Designing a nanobody against the Phage Tail Collar Domain from Azospirillaceae

Target, the Phage Tail Collar Domain: MSDSFIGETRYIAGTVIPEGWLKCDGAILPVKKYEALFMVIGWKYGGTPGSGENTTFALPNLMQTPEARSGMTPIIAYRGMFPQQR

Starting nanobody, numbered sequentially along its chain: QVQLVESGGGLVQPRGSLRLSCAASGFTVSDYFMSWYRQAPGKEREMVSTIFKFTGGTNYSDSVKGRFTISRDNAKNTVYLHMNSLKPEDTAVYYCNAFDGYTNPWGQGTQVTVSS

Computed backbone of the complex, before any changes:
Amino acid sequence: MSDSFIGETRYIAGTVIPEGWLKCDGAILPVKKYEALFMVIGWKYGGTPGSGENTTFALPNLMQTPEARSGMTPIIAYRGMFPQQR
Amino acid sequence: QVQLVESGGGLVQPRGSLRLSCAASGFTVSDYFMSWYRQAPGKEREMVSTIFKFTGGTNYSDSVKGRFTISRDNAKNTVYLHMNSLKPEDTAVYYCNAFDGYTNPWGQGTQVTVSS
Repeated sequence: MSDSFIGETRYIAGTVIPEGWLKCDGAILPVKKYEALFMVIGWKYGGTPGSGENTTFALPNLMQTPEARSGMTPIIAYRGMFPQQR
Repeated sequence: QVQLVESGGGLVQPRGSLRLSCAASGFTVSDYFMSWYRQAPGKEREMVSTIFKFTGGTNYSDSVKGRFTISRDNAKNTVYLHMNSLKPEDTAVYYCNAFDGYTNPWGQGTQVTVSS
């Protein structure tokens, strides 16, 4: 399996979400559970900012894109390599 | 006045060891996701290791797994990178970074040179 980058997004034709990926449906997630993904996307898509254990962040919501409306599933990786910085 | 000060770099022979330190002031390291990055000449800055804010879990790039260890000393407000079995490919400027969802303060870096 090729390594993916944390925060990488793609569309898949099936409905089964691969291990290490989440659906891009705008879900609100606890930062504590998805720390690596949070380091990549932060609060860009929402959530409840703060410093405590109960802080949350949001996934992107790609469900209204043409690809998703046609039946594809948008997904984001929460495991993998951290993206390089320039 | 958030500051990060790296130290501990230097010239070392292959298979040698070094310990880098990142002393923080103006914030508490346990409130941040603390990371080490490195940048070799002509290359992009790459993440080497991170220690997660809430769980204290650690992550390593494949190139350093088994050789480097990140640790955090909350009493000293300091993060360490213990580097063992050093190789010439590890030659780079090493940077400490802190992330809390908003800010990305960087240290000025410490040079590590592994002779061939």

Nothing here is measured: every structure and every effect on binding is a computed prediction.

Trial 1. The starting nanobody is the first working design. What does Gly101→Ser, in its CDR3 loop, do? Result: The substitution is expected to reduce affinity sharply, and Gly101 stays. The glycine only grazes the target's Phe38 and Trp43, yet with serine the nanobody can no longer be placed reliably on the target. Such light contacts do not explain the loss. One possibility is that the loop needs a backbone shape that glycine adopts more easily than other residues.

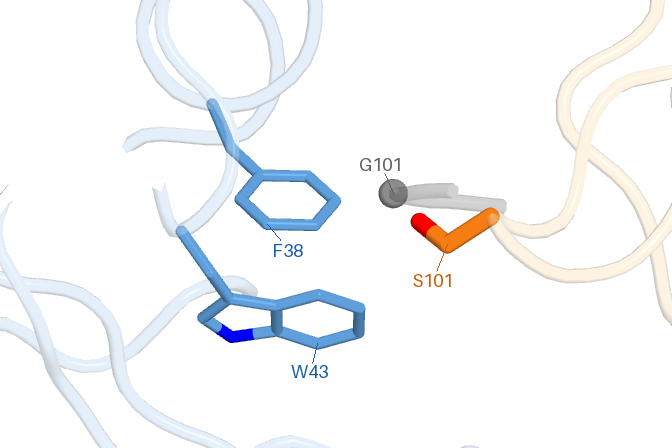
Gly101→Ser beside target Phe38 and Trp43, with the old residue in gray, the new side chain in orange and target residues in blue. The close-ups each come from a single predicted structure, whose polar contacts are dashed; the text goes by what most predictions agree on, which may be fewer bonds.

Trial 2. How does the design fare with Phe54→Leu in CDR2? Result: A large reduction in affinity is expected, so the working design keeps Phe54. Its ring rests against the target's helical Val31, Lys32 and Glu35 and the loop residues Gly52 and Glu53, while its backbone hydrogen-bonds to Glu35. The leucine variant has no dependable binding mode. Leucine is also hydrophobic, which suggests that the ring's reach and flat shape matter.

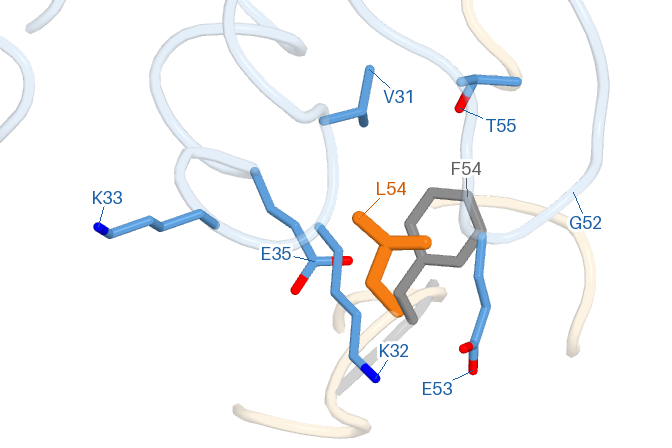
Phe54→Leu, overlaid on the working design's pose, with target Val31, Lys32, Glu35, Gly52 and Glu53.

Trial 3. What follows when Phe54→Met in CDR2 is paired with Tyr102→Phe in CDR3? Result: The pair is expected to reduce affinity greatly, and neither substitution is kept. Methionine replaces the ring at 54 with a flexible chain, while phenylalanine removes the hydroxyl of Tyr102, a residue that lies against target Trp43 and Pro49. No convincing complex emerges. Trial 2 makes position 54 the likelier cause, though the effects are not separated here.

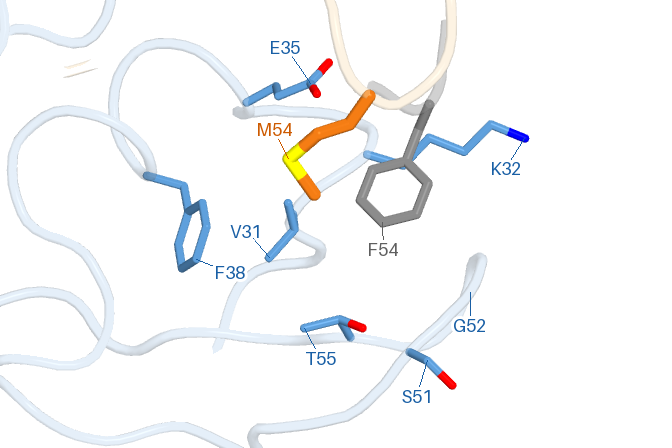
Phe54→Met among target Val31, Lys32, Glu35, Phe38, Ser51 and Gly52.

Trial 4. What is the effect of adding an aromatic ring to CDR3 through Gly101→Tyr? Result: This is expected to reduce affinity, and glycine is retained. Tyrosine turns a glancing touch into packing against target Phe38, Gly42 and Trp43, and the backbone of binder Met47 gains a hydrogen bond to target Gln84. However, binder Tyr37 and Arg45 lose their respective packing and backbone hydrogen bond with target Gln85, and binder Thr50 leaves target Phe82. The local gain seems to come at the cost of shifting the rest of the nanobody.

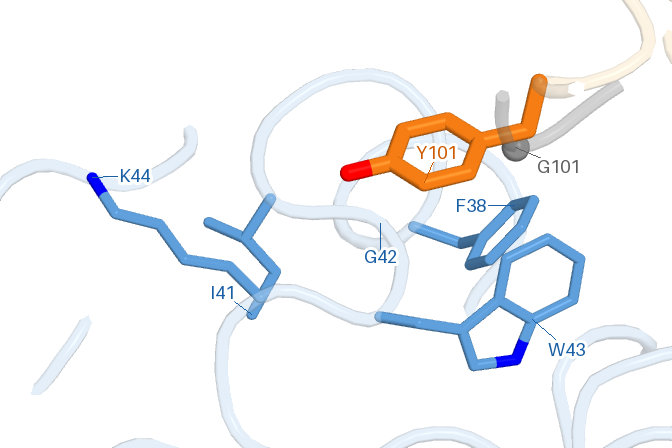
Gly101→Tyr with target Phe38, Ile41, Gly42, Trp43 and Lys44.

Trial 5. Does lengthening an acidic CDR3 side chain, by Asp100→Glu, make a difference? Result: Expected affinity is about the same, and the working design remains as it is. Either residue merely brushes target Phe38 and Trp43, although in the variant binder Arg45 also settles against target Gln85. With the charge preserved and little direct contact, the extra methylene apparently has little to act on.

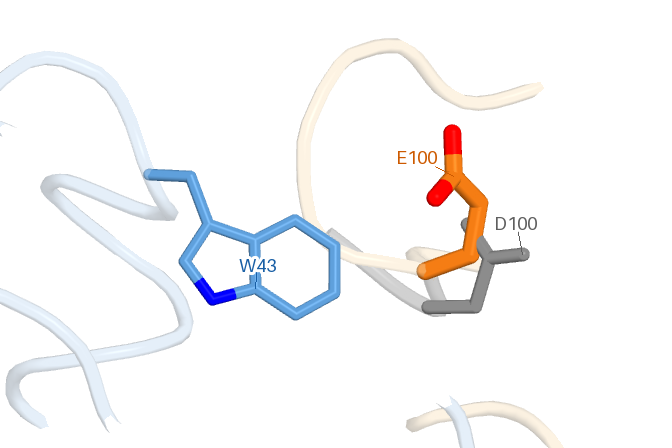
Asp100→Glu near target Trp43.

Trial 6. How do Phe33→Trp in CDR1 and Tyr102→Trp in CDR3 perform together? Result: They are expected to enhance affinity, and both enter the working design. Trp33 keeps the phenylalanine's contacts with target Glu35, Phe38 and Met39, extends to Val31 and adds a hydrogen bond to Glu35. An indole offers both a broader face and an NH donor, a good match for a hydrophobic patch bordered by a carboxylate. Trp102 meets target Trp43 and Pro49, as tyrosine does. The new contacts point toward position 33, but neither substitution is tested alone.

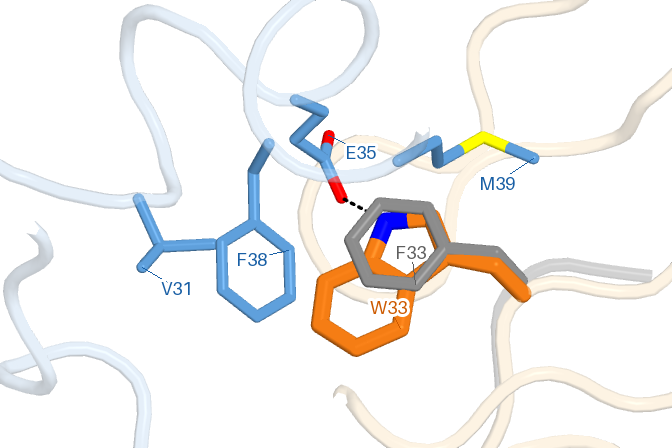
Phe33→Trp with target Val31, Glu35, Phe38 and Met39.

Trial 7. What happens when CDR2 takes the smaller side chains of Phe52→Leu and Thr55→Ala? Result: Expected affinity is greatly reduced, and the pair is dropped. Binder Phe52 covers Glu35, Ala36 and Met39 on the target's helical surface, while binder Thr55 touches target Lys32 and hydrogen-bonds to Glu35 through both backbone and side chain. The variant finds no well-defined position. Losing the ring, the hydroxyl or both could be responsible.

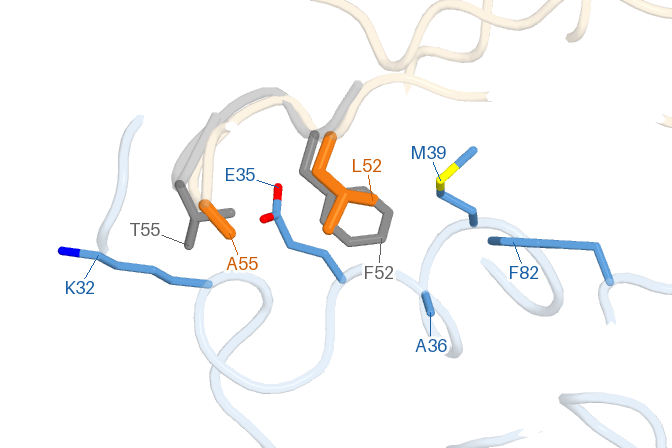
Phe52→Leu and Thr55→Ala with target Lys32, Glu35, Ala36, Met39 and Phe82.

Trial 8. What does a small polar residue do in CDR2, with Phe54→Ser? Result: It is expected to reduce affinity severely, so Phe54 remains. In the working design, the ring spans target Val31, Lys32 and Glu35 and the loop from Ser51 to Glu53. With serine, the arrangement of the complex becomes uncertain. Serine is probably far too short to bridge these surfaces.

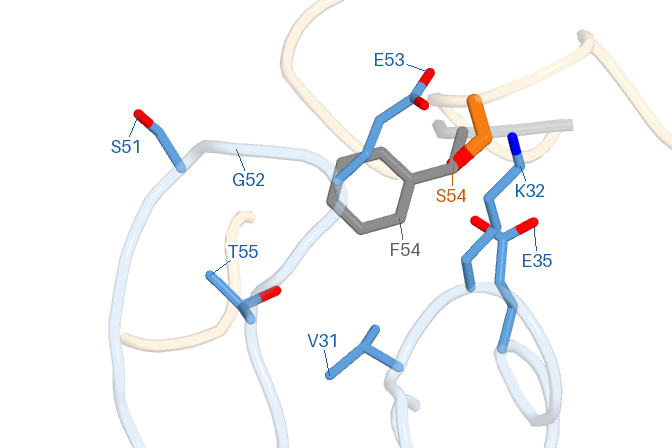
Phe54→Ser, overlaid on the working design's pose, with target Val31, Lys32, Glu35 and Ser51 to Glu53.

Trial 9. How does CDR3 respond to Gly101→Asn? Result: A steep reduction in affinity is expected, and the substitution is set aside. Glycine skims target Phe38, Gly42 and Trp43, whereas the asparagine variant cannot be positioned with confidence. Size alone is a poor explanation, since the larger tyrosine does less harm. The loop may prefer glycine's backbone freedom, with tyrosine recovering part of the cost through packing.

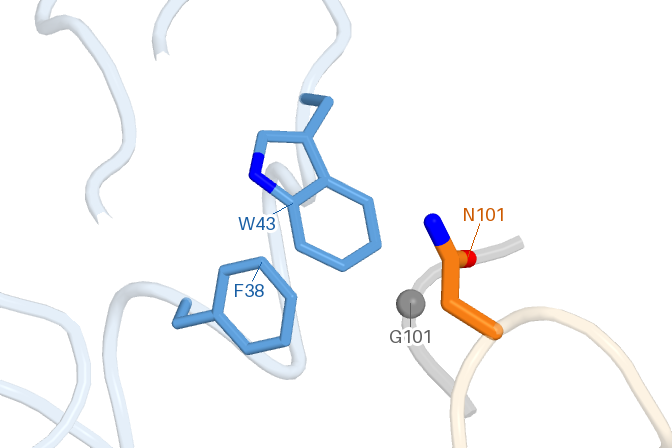
Gly101→Asn beside target Phe38 and Trp43.

Trial 10. What comes of exchanging an aromatic for an aliphatic side chain in CDR3, by Phe99→Leu? Result: The exchange is expected to reduce affinity substantially, and Phe99 is kept. Leucine still lies against target Phe38 and Met39, and binder Gly101 gains a backbone hydrogen bond with target Gly50. But binder Trp33 stops packing against target Glu35, binder Tyr37 parts from target Gln85, and the salt bridge from binder Glu44 to target Arg86 breaks. The ring may therefore help set the angle at which the whole nanobody sits.

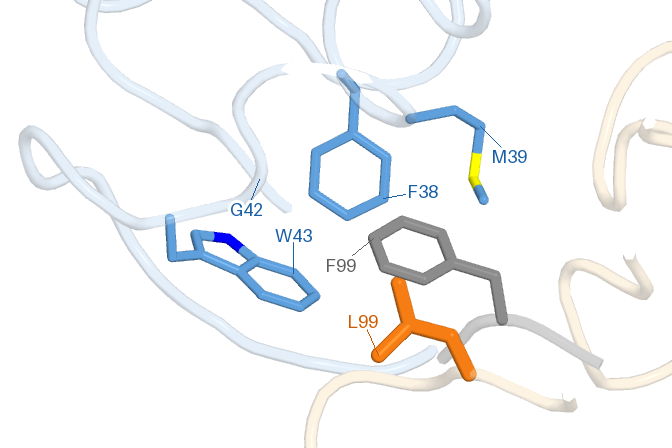
Phe99→Leu with target Phe38, Met39, Gly42 and Trp43.

Trial 11. What does Asn59→Trp, at the end of CDR2, do? Result: Tryptophan here is expected to enhance affinity and joins the working design. Asparagine contacts only target Phe82. Tryptophan retains that contact, adds Met81 and hydrogen-bonds to the backbone of Gly80 in the same target loop. The gain plausibly comes from covering nonpolar side chains while offering the indole NH to a backbone carbonyl.

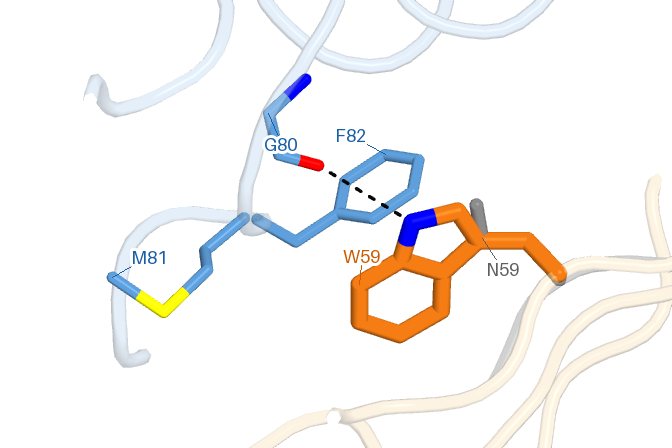
Asn59→Trp beside target Gly80, Met81 and Phe82.

Trial 12. How does the design fare with Asn97→Gln and Trp102→Arg, both in CDR3? Result: Enhanced affinity is expected, and both substitutions are carried forward. Neither asparagine nor glutamine at 97 makes a lasting contact with the target. At 102, tryptophan's packing against target Trp43 and Pro49 gives way to arginine's faint touch on those residues and Gly50. The contacts do not explain the improvement, and it cannot be assigned to either substitution.

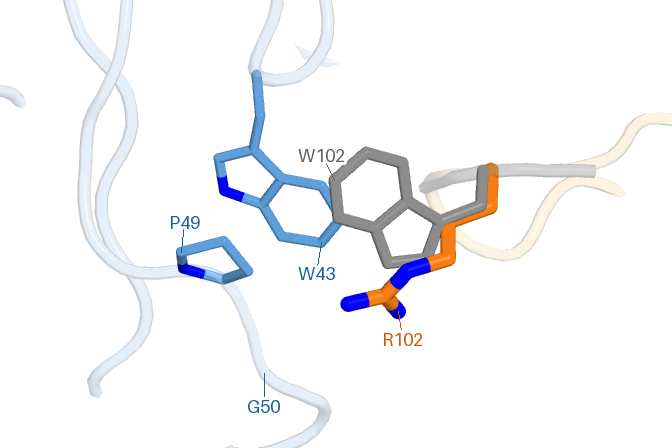
Trp102→Arg near target Trp43, Pro49 and Gly50.

Trial 13. What is the effect of introducing a charge into CDR2 with Phe52→Asp? Result: This is expected to reduce affinity sharply, leaving the working design unchanged. Phenylalanine covers target Glu35, Ala36 and Met39, and the aspartate variant yields no trustworthy complex. Aspartate would remove nonpolar cover from the alanine and methionine and bring a negative charge near the glutamate, and either effect could contribute.

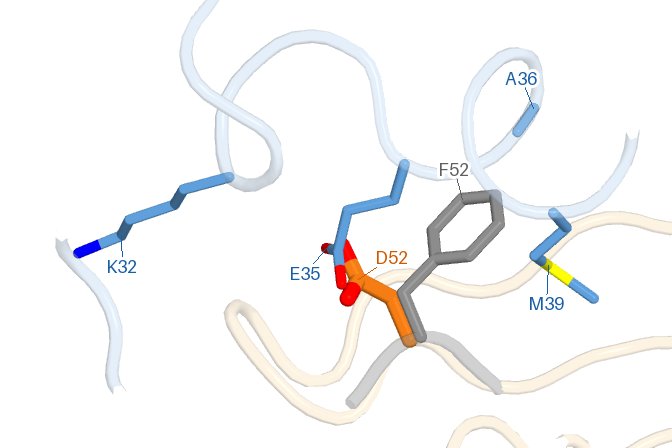
Phe52→Asp, overlaid on the working design's pose, with target Lys32, Glu35, Ala36 and Met39.

Trial 14. What if Phe52→Leu is combined with Thr55→Ile in CDR2? Result: Expected affinity is much reduced, and neither is adopted. The nanobody's placement is again unresolved. Isoleucine is branched like threonine but has no hydroxyl to offer target Glu35, and leucine presents less surface than phenylalanine to target Ala36 and Met39. More bulk at binder position 55 thus fails to rescue the pairing of trial 7, though the shared leucine could account for both outcomes.

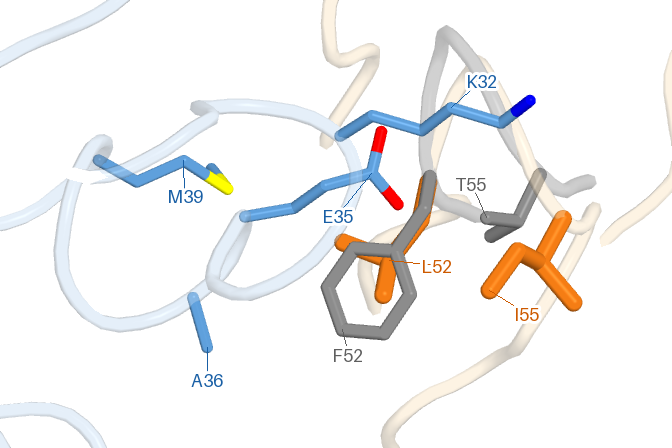
Phe52→Leu and Thr55→Ile with target Lys32, Glu35, Ala36 and Met39.

Trial 15. How do Phe52→Leu and Phe54→Leu act together in CDR2? Result: They are expected to reduce affinity greatly, so both phenylalanines stay. Leu52 keeps target Glu35 but loses Ala36 and Met39. Leu54 preserves the packing against target Val31, Lys32 and Glu35 and the backbone hydrogen bond to Glu35, but no longer reaches Gly52 and Glu53. These smaller footprints support the idea that leucine cannot cover what either ring covers.

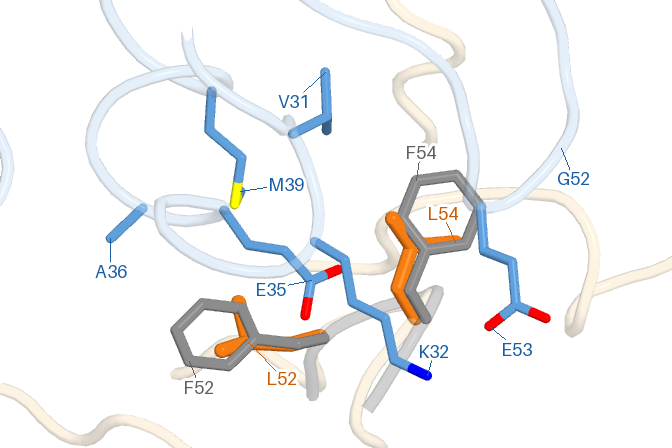
Phe52→Leu and Phe54→Leu with target Val31, Lys32, Glu35, Ala36, Met39, Gly52 and Glu53.

Trial 16. What happens between those CDR2 rings with Lys53→Val? Result: A large reduction in affinity is expected, and lysine is retained. Both residues hydrogen-bond to target Glu35 through their own backbone, but only lysine also bonds to the backbone of target Ser51. Its long, amine-tipped side chain appears to tether CDR2 to that loop, which short, nonpolar valine cannot do.

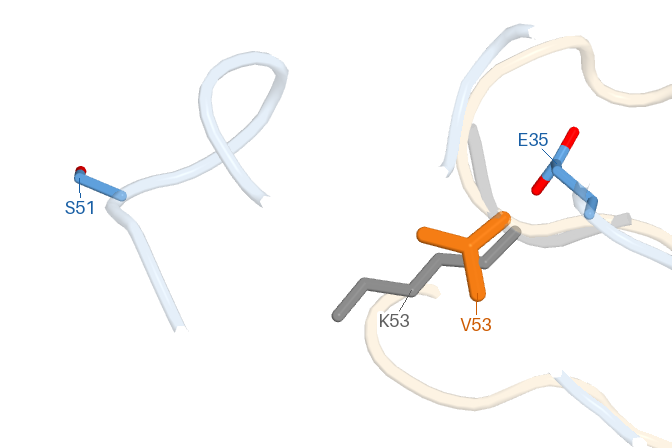
Lys53→Val with target Glu35 and Ser51.

Trial 17. What follows from Trp33→Leu in CDR1 together with Gly101→Trp in CDR3? Result: The combination is expected to reduce affinity severely and is discarded. No reliable bound arrangement is found. Leucine cannot reproduce Trp33's hydrogen bond to target Glu35 and has less surface for Val31, Phe38 and Met39. Tryptophan at 101 replaces a glycine that lightly touches target Phe38 and Trp43 and has resisted earlier substitutions. Either change could be the cause.

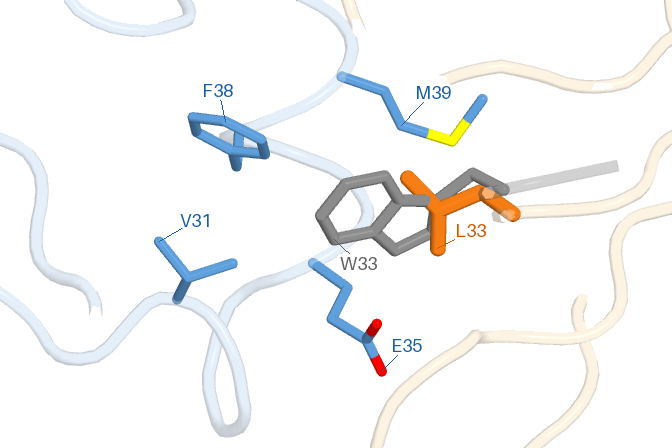
Trp33→Leu with target Val31, Glu35, Phe38 and Met39.

Trial 18. What does returning an aromatic ring to CDR3, by Arg102→Phe, do? Result: Affinity is expected to stay essentially level, and the working design keeps arginine. Phenylalanine rests against target Trp43 and Pro49, which arginine only grazes along with Gly50. Closer packing here seems to bring little net benefit. This tolerance also fits the suspicion that position 54 drives the loss in trial 3.

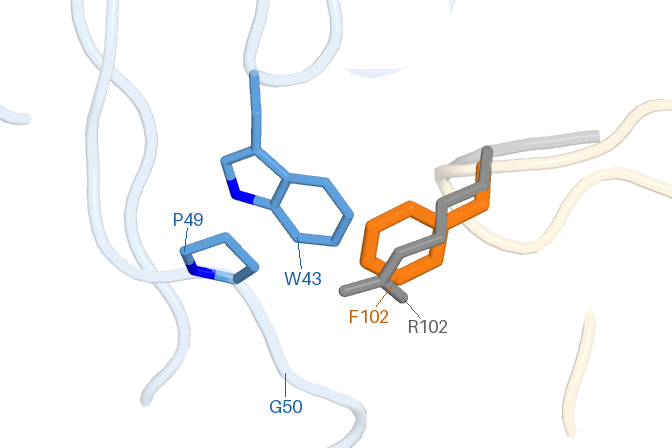
Arg102→Phe near target Trp43, Pro49 and Gly50.

Trial 19. How does the design respond to Phe54→Ile in CDR2 with Phe99→Asp in CDR3? Result: Expected affinity is sharply reduced, and neither substitution is kept. Ile54 holds target Val31, Lys32 and Glu35, including the backbone hydrogen bond, but loses Gly52 and Glu53. Asp99 gives up the packing against target Phe38 and Met39 and finds no stable partner, as is reasonable for a charge beside a nonpolar patch. New packing of binder Lys53 against target Ser51 does not compensate, and each substitution's share of the loss is unknown.

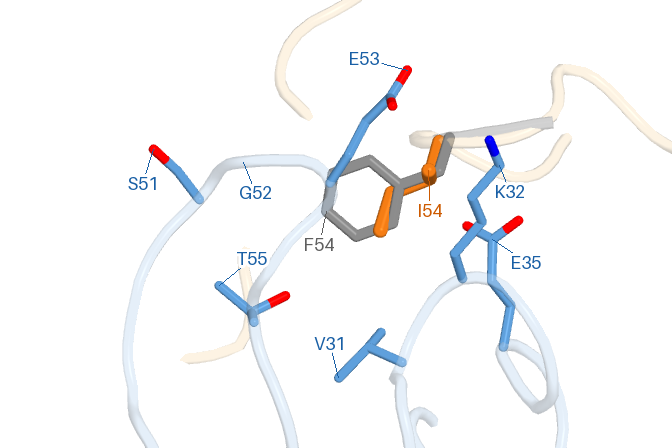
Phe54→Ile with target Val31, Lys32, Glu35 and Ser51 to Glu53.

The best design overall is the working design from trial 12, carrying Phe33→Trp, Asn59→Trp, Asn97→Gln and Tyr102→Arg. Together these are expected to enhance affinity greatly over the starting nanobody, and the interface is predicted with confidence.

Final nanobody: QVQLVESGGGLVQPRGSLRLSCAASGFTVSDYWMSWYRQAPGKEREMVSTIFKFTGGTWYSDSVKGRFTISRDNAKNTVYLHMNSLKPEDTAVYYCQAFDGRTNPWGQGTQVTVSS

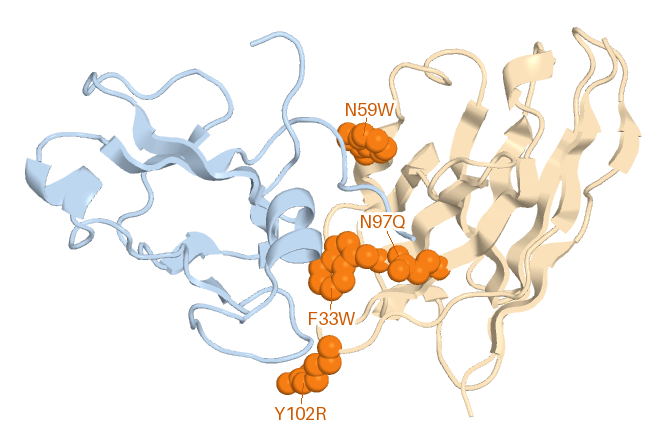
The whole final complex, with the target in pale blue, the binder in pale orange and side chains that differ from the start as orange spheres.

For this target, the predictions favor aromatic side chains over its helical surface from Val31 to Met39: tryptophan at binder position 33 and phenylalanine at 52, 54 and 99. Target Glu35 is the polar focus, hydrogen-bonding with the CDR2 backbone and the side chains of binder Trp33 and Thr55. Binder Lys53 and Phe54 link this patch to the target's Ser51 to Glu53 loop, while tryptophan at binder position 59 suits the target's Gly80 to Phe82.

The binder's framework also takes part, though no trial alters it. Met47 meets target Phe82; Tyr37, Arg45 and Trp106 gather around target Gln85; and Glu44 forms a salt bridge with target Arg86. Binder Asp62 lies near the like charge of target Asp3, with untested consequences.

The predictions disfavor replacing the central rings with aliphatic, small polar or acidic side chains, exchanging Lys53 for valine, or giving Gly101 a side chain. Binder positions 100 and 102 are more forgiving, accepting either acidic residue at the former and arginine or phenylalanine at the latter. Added packing appears most useful when it comes with a hydrogen bond and leaves the rest of the interface in place.